User: This site on a CHAP domain-containing protein from Clostridium botulinum mixes hydrophobic side chains with polar and charged ones. How can a nanobody cover the greasy parts while satisfying the polar groups it shields from water?

The target: MNKRRGLIQYRNGENEKPKVDDLLVFTDTEFGHVVIVTEVGDDYIEVIQQNMGSSSRDKFTLKYKNKKYFIGGKRSPAGWLRKANYN

The starting nanobody: QVQLVESGGGLVQPRGSLRLSCAASGFIFEFYRMSWYRQAPGKEREMVSTISPRGNSTNYSDSVKGRFTISRDNAKNTVYLHMNSLKPEDTAVYYCNARLLDLNPWGQGTQVTVSS

A model of the two together, with the target as the first chain:
């Protein structure tokens, strides 16, 4: 009946494929940086970044190896977050 | 279950040292900025120190700079606060906090008492 909101956390390089609307988590800054996945292709991920009233698009590689998914390129996220609903 | 469990508090003499630990479970620790806060009697809870997800950036309140050191061990899911040159005004309940977006769990706190 009641759905709970939460964020499921996935590490980069594990068995869950990123999906549109996931938030990629970057930990290479002082206070985490997230970007929103807008497209998932066979070998790429597109995202949109929101910065103080502006937006920009960026693109990362997506690799599938040994049943695991890796997002990389110029930077690699630590993982991604997904909204979840469950009773 | 998300859990943060502080330990290492106690009674200590002025100019003494104490090390607090905070063990985390139920979430991917290395995604989170970790912080120590404290609340003294009659005061609002205040930030003591923060440490970035990778441990490569730290920040301290003016009242503890040069005396306290925050660190983390991402392999052990633990954040530490090493407190040196303790003063009576450091007496407080110390809380561990994790932060990622709107995710903001807290520990239950550990008492540090510096005798006058």
């Amino acid at each position: 009946m009641n759905k709970r909101r939460g964020l499921i956390q996935y590490r980069n390089g594990e068995n869950e494929k990123p999906k549109v609307d996931d938030l990629l988590v970057f930990t290479d800054t002082e206070f985490g940086h997230v970007v929103i996945v807008t497209e998932v292709g066979d070998d790429y991920i597109e995202v949109i970044q929101q910065n103080m009233g502006s937006s920009s698009r960026d693109k990362f590689t997506l690799k599938y190896k040994n049943k695991k998914y890796f997002i990389g390129g110029k930077r690699s996220p630590a993982g991604w977050l997904r909204k979840a609903n469950y009773n | 279950q998300v859990q943060l469990v502080e330990s290492g508090g106690g009674l200590v003499q002025p100019r003494g040292s104490l090390r607090l630990s905070c063990a985390a479970s139920g979430f991917i620790f290395e995604f989170y900025r970790m912080s120590w806060y404290r609340q003294a009697p009659g005061k609002e809870r205040e930030m003591v120190s923060t440490i970035s997800p990778r441990g490569n950036s730290t920040n301290y309140s003016d009242s503890v700079k040069g005396r306290f050191t925050i660190s983390r061990d991402n392999a052990k899911n633990t954040v530490y606060l090493h407190m040196n040159s303790l003063k009576p005004e450091d007496t407080a309940v110390y809380y561990c906090n994790a932060r990622l977006l709107d995710l903001n769990p807290w520990g239950q706190g550990t008492q540090v008492t510096v005798s006058s």

Advisor: We can compare each variant with its parent, the best design so far. All structures and binding effects here are computed rather than measured. Numbering is sequential along each chain, not an antibody scheme, and residues belong to the binder unless marked as the target's.

User: In CDR1, Phe27 grazes target Gln9, while Phe31 rests on target Val25, Ala78, Gly79 and Leu81. Does Phe27Val with Phe31Leu strengthen the hold?

Advisor: No, predicted binding gets weaker. Val27 still grazes target Gln9, but Leu31 reaches only target Val25 and Ala78. Reduced hydrophobic coverage may contribute, though neither edit is isolated.

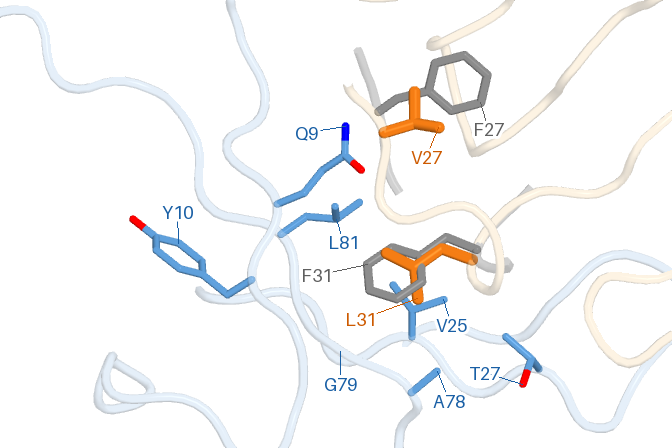
Phe31Leu and Phe27Val near target Gln9, Val25 and Leu81, with old side chains gray, new ones orange and target residues blue. Only one of the repeated predictions is pictured each time, with dashes for its possible hydrogen bonds; the discussion ignores those that don't recur across predictions.

User: Leu100 in CDR3 lies against target Leu81. Does Leu100Ile cost us anything?

Advisor: Yes, much of the predicted binding is lost, and no reliable pose emerges. Isoleucine is similarly greasy but branches nearer the backbone, so shape probably matters here.

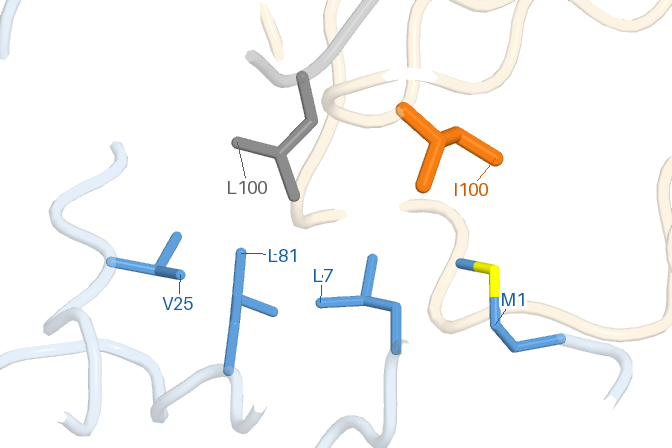
Leu100Ile beside target Leu7, Val25 and Leu81.

User: Phe31 covers the patch around target Val25, and Leu103 in CDR3 brushes target Leu7 and Gln9. Should I worry about Phe31Tyr with Leu103Ile?

Advisor: Yes, binding is predicted to worsen sharply, leaving the contacts uncertain. Burying a hydroxyl on that patch could be costly, as could the altered branching at 103.

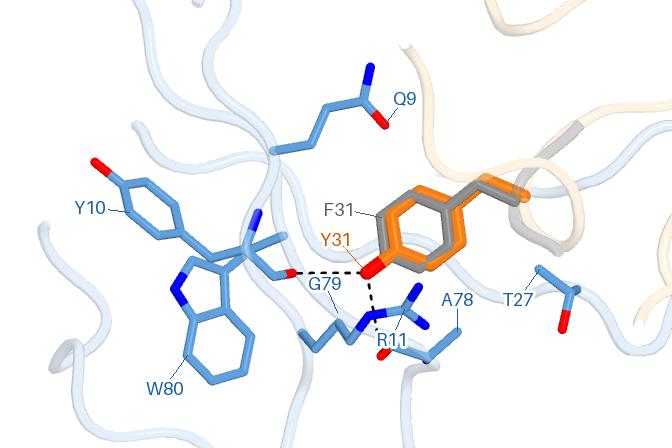
Phe31Tyr near target Gln9, Ala78 and Gly79.

User: Phe31 and Leu100 both touch target Leu81. Is Phe31Met with Leu100Asp expected to keep, gain or lose binding?

Advisor: It is expected to lose a great deal, with no dependable placement. A carboxylate beside a leucine is a plausible cause, but the flexible methionine may contribute.

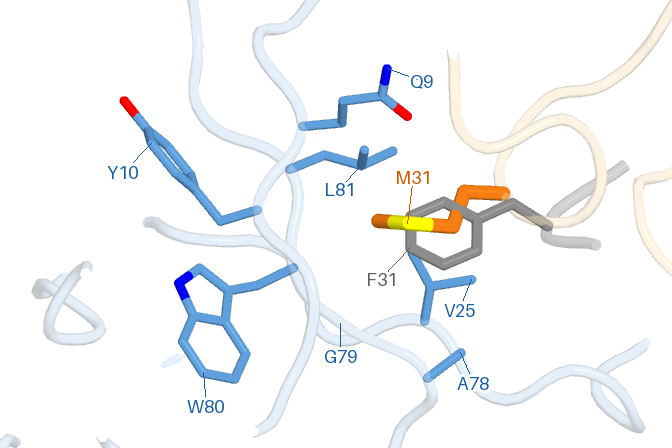
Phe31Met near target Val25, Ala78 and Leu81.

User: Arg54 in CDR2 hydrogen-bonds to the side chain and backbone of target Thr27 and leans on target Thr27 and Asp28. Does Arg54Ala bind more strongly than the parent?

Advisor: No, predicted binding roughly matches the parent, which stays. Ala54 only skims target Thr27, suggesting that arginine's exposed hydrogen bonds bring little net benefit.

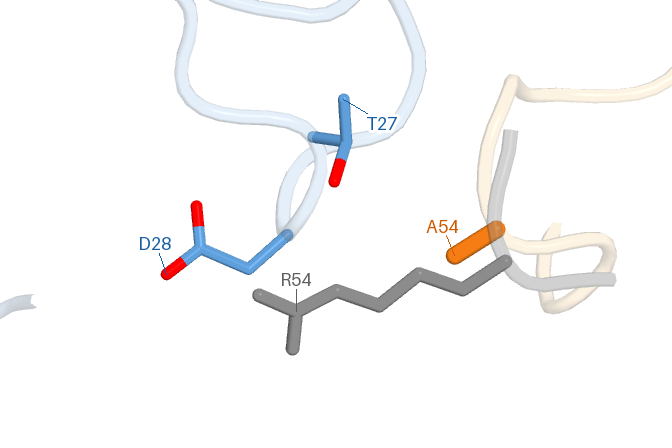
Arg54Ala beside target Thr27 and Asp28.

User: With Arg54 on target Thr27 and Asp28, and Leu100 on target Leu81, what is the effect of Arg54Asn plus Leu100Val?

Advisor: Strongly negative in the prediction, with no trustworthy pose. Valine branches early, like isoleucine, which casts suspicion on position 100 without clearing the asparagine.

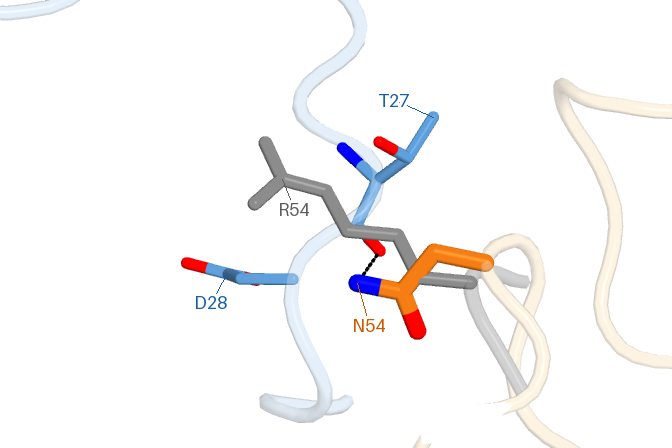
Arg54Asn beside target Thr27 and Asp28.

User: Tyr32 in CDR1 presses against target Gln9 and hydrogen-bonds to it. Does Tyr32Phe strengthen the hold?

Advisor: No, modelled binding gets far weaker, and the binder cannot be placed with confidence. Only the hydroxyl is removed, so its hydrogen bond is probably important.

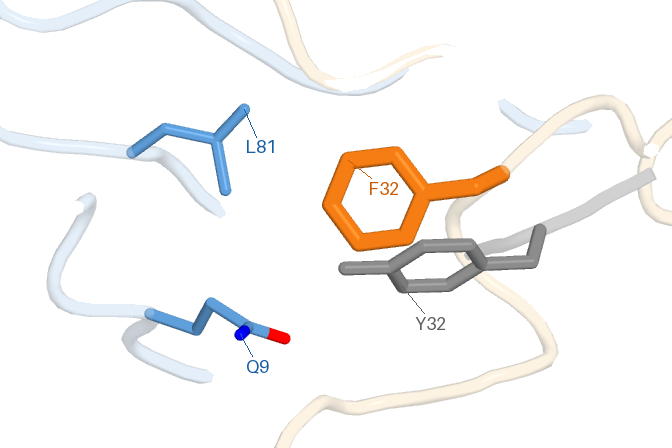
Tyr32Phe near target Gln9 and Leu81.

User: Ile28 in CDR1 lies along target Gln9, Tyr10 and Arg11, with a backbone hydrogen bond to that glutamine. Does Ile28Asp cost anything?

Advisor: Yes, the predicted loss is large, and the new contacts are unclear. Despite the target's nearby arginine, this strand seems to prefer a hydrophobic partner to an acid.

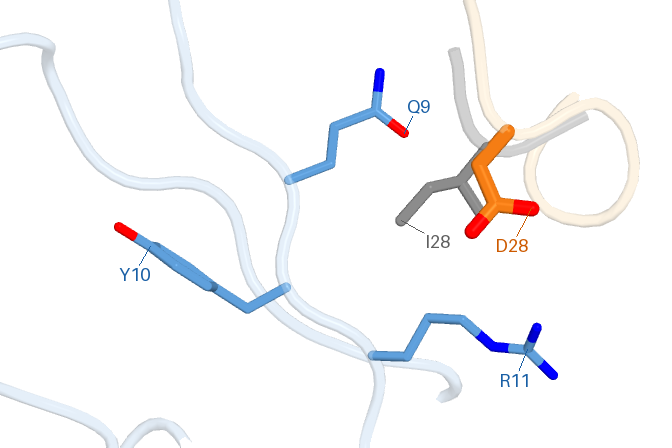
Ile28Asp beside target Gln9, Tyr10 and Arg11.

User: Ile28 sits on that same strand, and Arg54 on target Thr27 and Asp28. Should I worry about Ile28Thr with Arg54Ser?

Advisor: Yes, binding is predicted to worsen greatly, without a settled pose. Since position 54 tolerates alanine, the smaller, more polar residue at 28 is the likelier cause, though this pair cannot prove it.

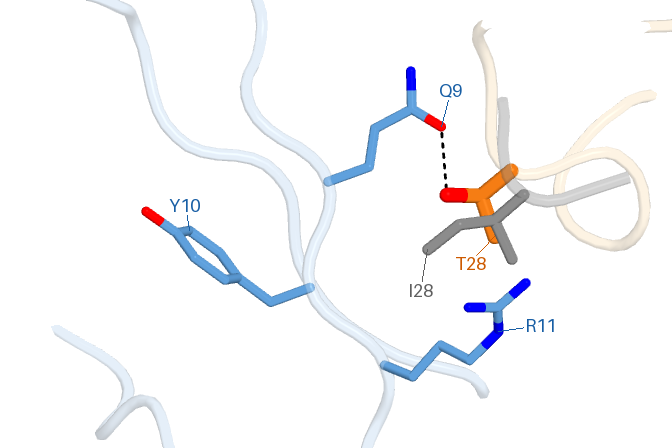
Ile28Thr beside target Gln9, Tyr10 and Arg11.

User: Phe27 hardly meets target Gln9, whereas Arg54 bonds to target Thr27. Should Phe27Ser with Arg54His keep, gain or lose binding?

Advisor: It is expected to lose heavily, and no credible pose appears. Phe27 might support the shape of CDR1, though the histidine could also matter.

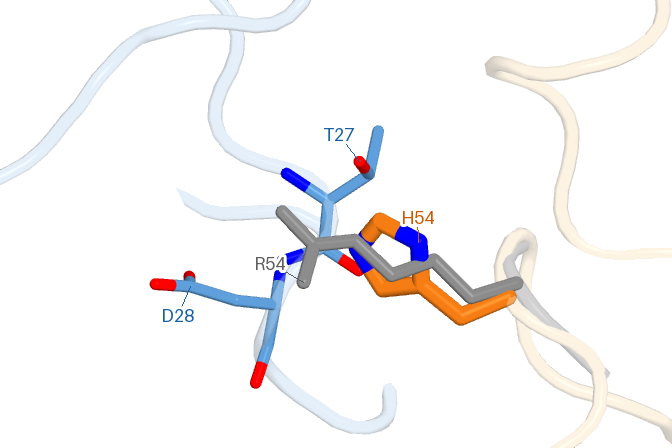
Arg54His near target Thr27 and Asp28, with the variant overlaid on the parent's pose.

User: Starting from those same contacts, does Phe27Thr with Arg54His bind more strongly than the parent?

Advisor: No, predicted binding weakens. Thr27 grazes target Gln9, while His54 keeps contact and one hydrogen bond with target Thr27 but leaves target Asp28. The loss is milder than with serine at 27, so threonine's extra methyl may help support the loop.

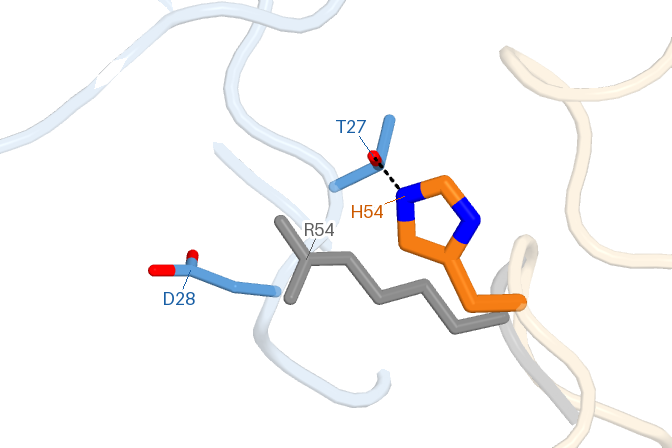
Arg54His beside target Thr27 and Asp28.

User: The binder's Glu30, in CDR1, forms a salt bridge with target Arg11. What is the predicted effect of Glu30Gly?

Advisor: Neutral, so the starting design remains the parent. Gly30 loses the bridge and just brushes target Thr27. The charge pair may barely repay the cost of shedding water.

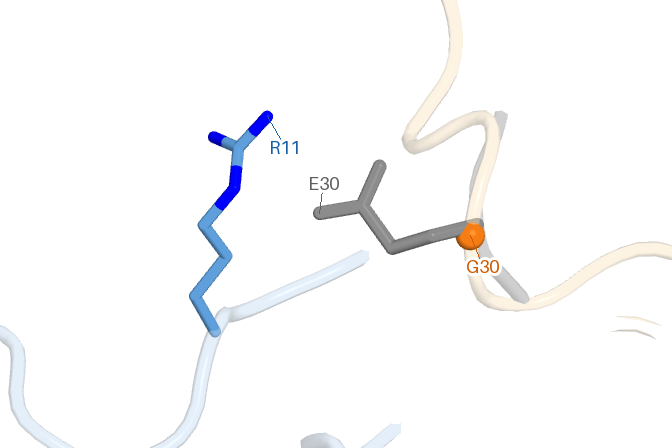
Glu30Gly near target Arg11.

User: Arg54 meets target Thr27 and Asp28, and Leu103 skims target Leu7 and Gln9. Does Arg54Gly with Leu103Tyr strengthen the hold?

Advisor: No, computed binding gets much weaker, with no reliable contacts to explain why. Glycine might loosen CDR2, or tyrosine might crowd the interface edge.

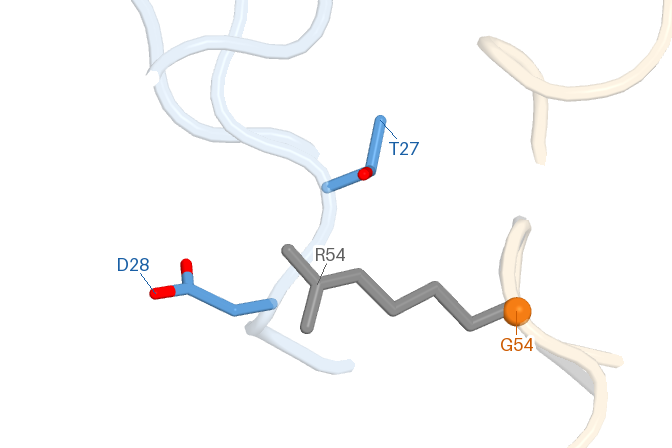
Arg54Gly near target Thr27 and Asp28, with the variant overlaid on the parent's pose.

User: Pro53 in CDR2 rests against target Thr27. Does Pro53Gly cost us anything?

Advisor: No, it gains predicted binding and becomes the parent. Gly53 and Arg54 both form backbone-to-backbone hydrogen bonds with target Thr27, replacing the arginine's side-chain bonds. Asn56 bonds to the backbone of target Asp28, and Phe31 gains contact with target Gln9. Glycine has the flexibility and amide hydrogen that proline lacks, which probably lets the two loops pair.

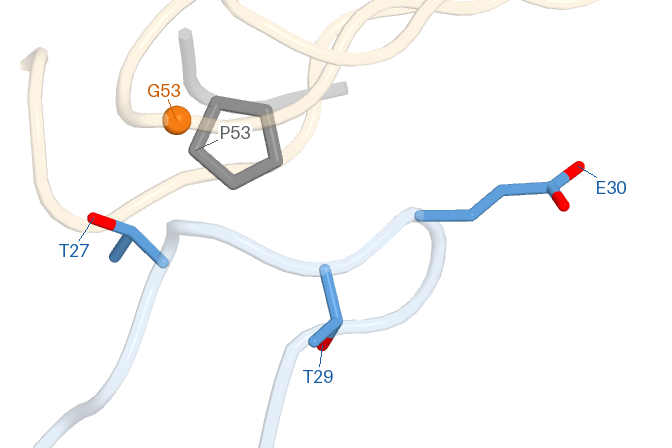
Pro53Gly beside target Thr27, Thr29 and Glu30.

User: Phe31 now touches target Gln9 as well as the hydrophobic patch, and Ser52 in CDR2 grazes target Thr27, Thr29 and Glu30. Should I worry about Phe31Leu with Ser52Gly?

Advisor: Yes, binding is predicted to worsen. Leu31 loses target Leu81, while Gly52 keeps its light contacts. Gains elsewhere, including Ser57 against target Thr29, do not compensate. Adjacent glycines may leave CDR2 too floppy, but the edits are not separated.

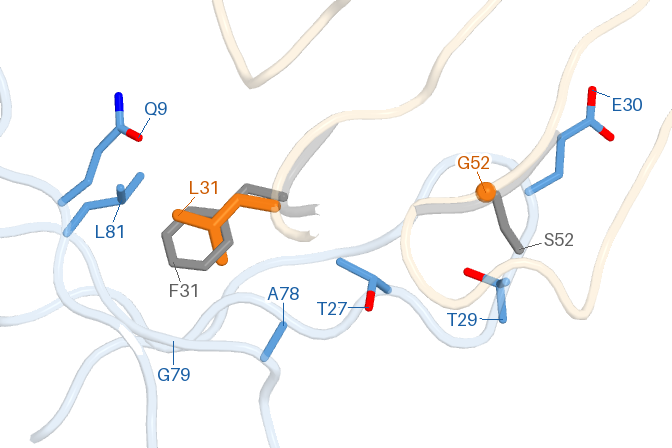
Phe31Leu and Ser52Gly near target Gln9, Thr27, Glu30 and Leu81.

User: Arg33 in CDR1 lies against the target's Phe31. Is Arg33Trp expected to keep, gain or lose binding?

Advisor: It is expected to lose binding. Trp33 still meets that ring, Arg99 joins it, and Arg54 gains a salt bridge with target Asp28. However, Asn56 and Asn59 lose hydrogen bonds to target Asp28 and Glu30 respectively, and Leu101 leaves target Val34. The bulky indole may shift the surrounding interface.

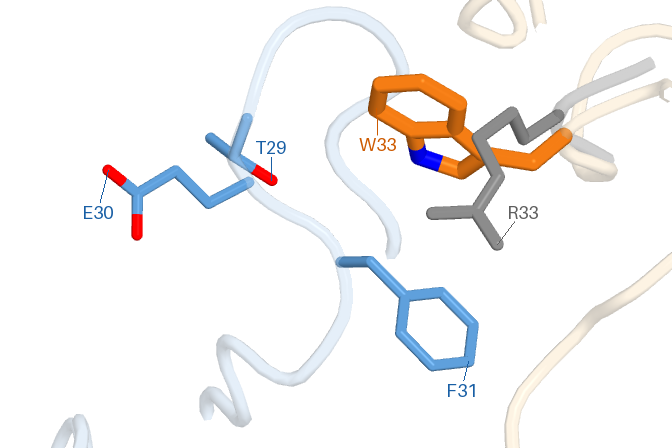
Arg33Trp beside target Thr29, Glu30 and Phe31.

User: The binder's Phe31 still covers target Gln9 and the patch, while Thr50 in CDR2 just reaches target Glu30. Does Phe31Leu with Thr50Pro bind more strongly than the parent?

Advisor: Yes, stronger binding is predicted, and both edits join Pro53Gly in the parent. Leu31 gives up only target Leu81, Pro50 has no consistent target contact, and Asn59 loses its bond to target Glu30. Meanwhile, the binder's Glu30 settles against target Arg11, Tyr32 presses on target Gln9, and the Arg54 backbone gains a bond to target Thr27. Since the other Leu31 variants fare worse than their parents, proline may help by reshaping the base of CDR2, but neither edit can take sole credit.

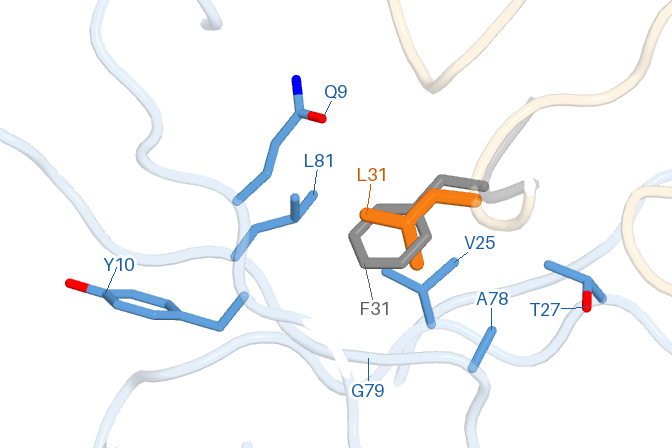
Phe31Leu near target Gln9, Val25, Ala78 and Gly79.

User: Ile28 still lies along target Gln9, Tyr10 and Arg11. Briefly, what is the effect of Ile28Arg?

Advisor: Strongly negative for predicted binding, with no convincing pose. Repulsion from target Arg11 is possible, but aspartate also fares badly, so lost hydrophobic fit better explains both.

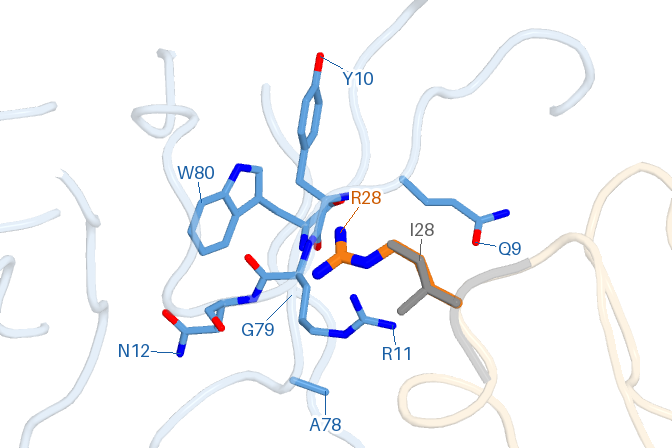
Ile28Arg near target Gln9, Tyr10 and Arg11, with the variant overlaid on the parent's pose.

User: Asp102 in CDR3 touches target Arg4. Does Asp102Lys strengthen the hold?

Advisor: No, predicted binding stays roughly where it was, and the parent keeps aspartate. Lys102 makes no lasting target contact. Tolerance of a charge reversal suggests this edge contributes little.

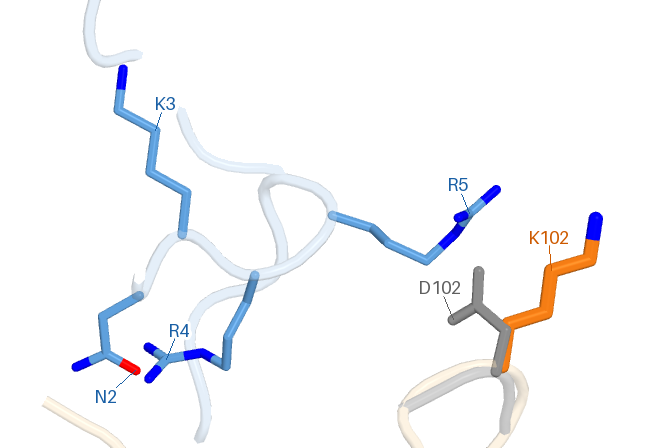
Asp102Lys near target Lys3, Arg4 and Arg5.

User: Which design comes out best overall?

Advisor: The one carrying Phe31Leu, Thr50Pro and Pro53Gly. It is predicted to bind far better than the start, with a confidently modelled interface.

Its sequence: QVQLVESGGGLVQPRGSLRLSCAASGFIFELYRMSWYRQAPGKEREMVSPISGRGNSTNYSDSVKGRFTISRDNAKNTVYLHMNSLKPEDTAVYYCNARLLDLNPWGQGTQVTVSS

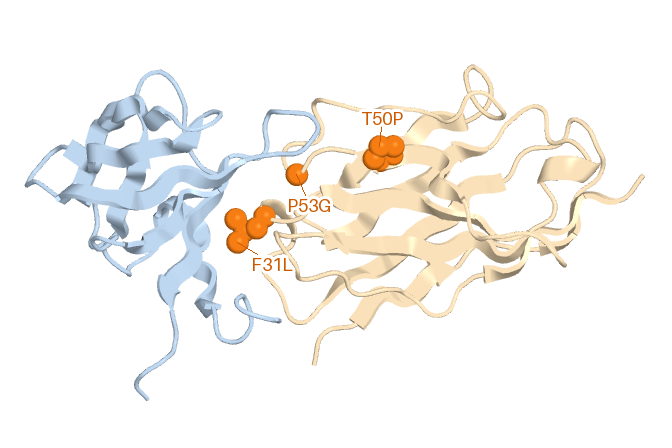
The final complex, with the target pale blue, the binder pale orange, and Phe31Leu, Thr50Pro and Pro53Gly as orange spheres.

User: What does this target want from a binder?

Advisor: The predictions favor closely fitted hydrophobic side chains on the target's strands: Ile28 along target Gln9 to Arg11, Leu100 on target Leu81, and phenylalanine or leucine at 31 over target Val25, Ala78 and Gly79, with leucine coming out ahead only alongside Pro50. Leu101 adds contact with target Val34 and Leu81, though no variant tests it. Tyr32 is best left with its hydroxyl for target Gln9, and arginine at 33 suits target Phe31 better than tryptophan does.

In CDR2, they favor Gly53 and backbone pairing with target Thr27, accompanied by Asn56 bonding to target Asp28. The binder's charged side chains at 30, 54 and 102 each look replaceable in the settings tried. The predictions argue against charge at 28 and early branching at 100 and, less certainly because those edits come in pairs, against small residues at 27, glycine at 52 and substitutions at 103.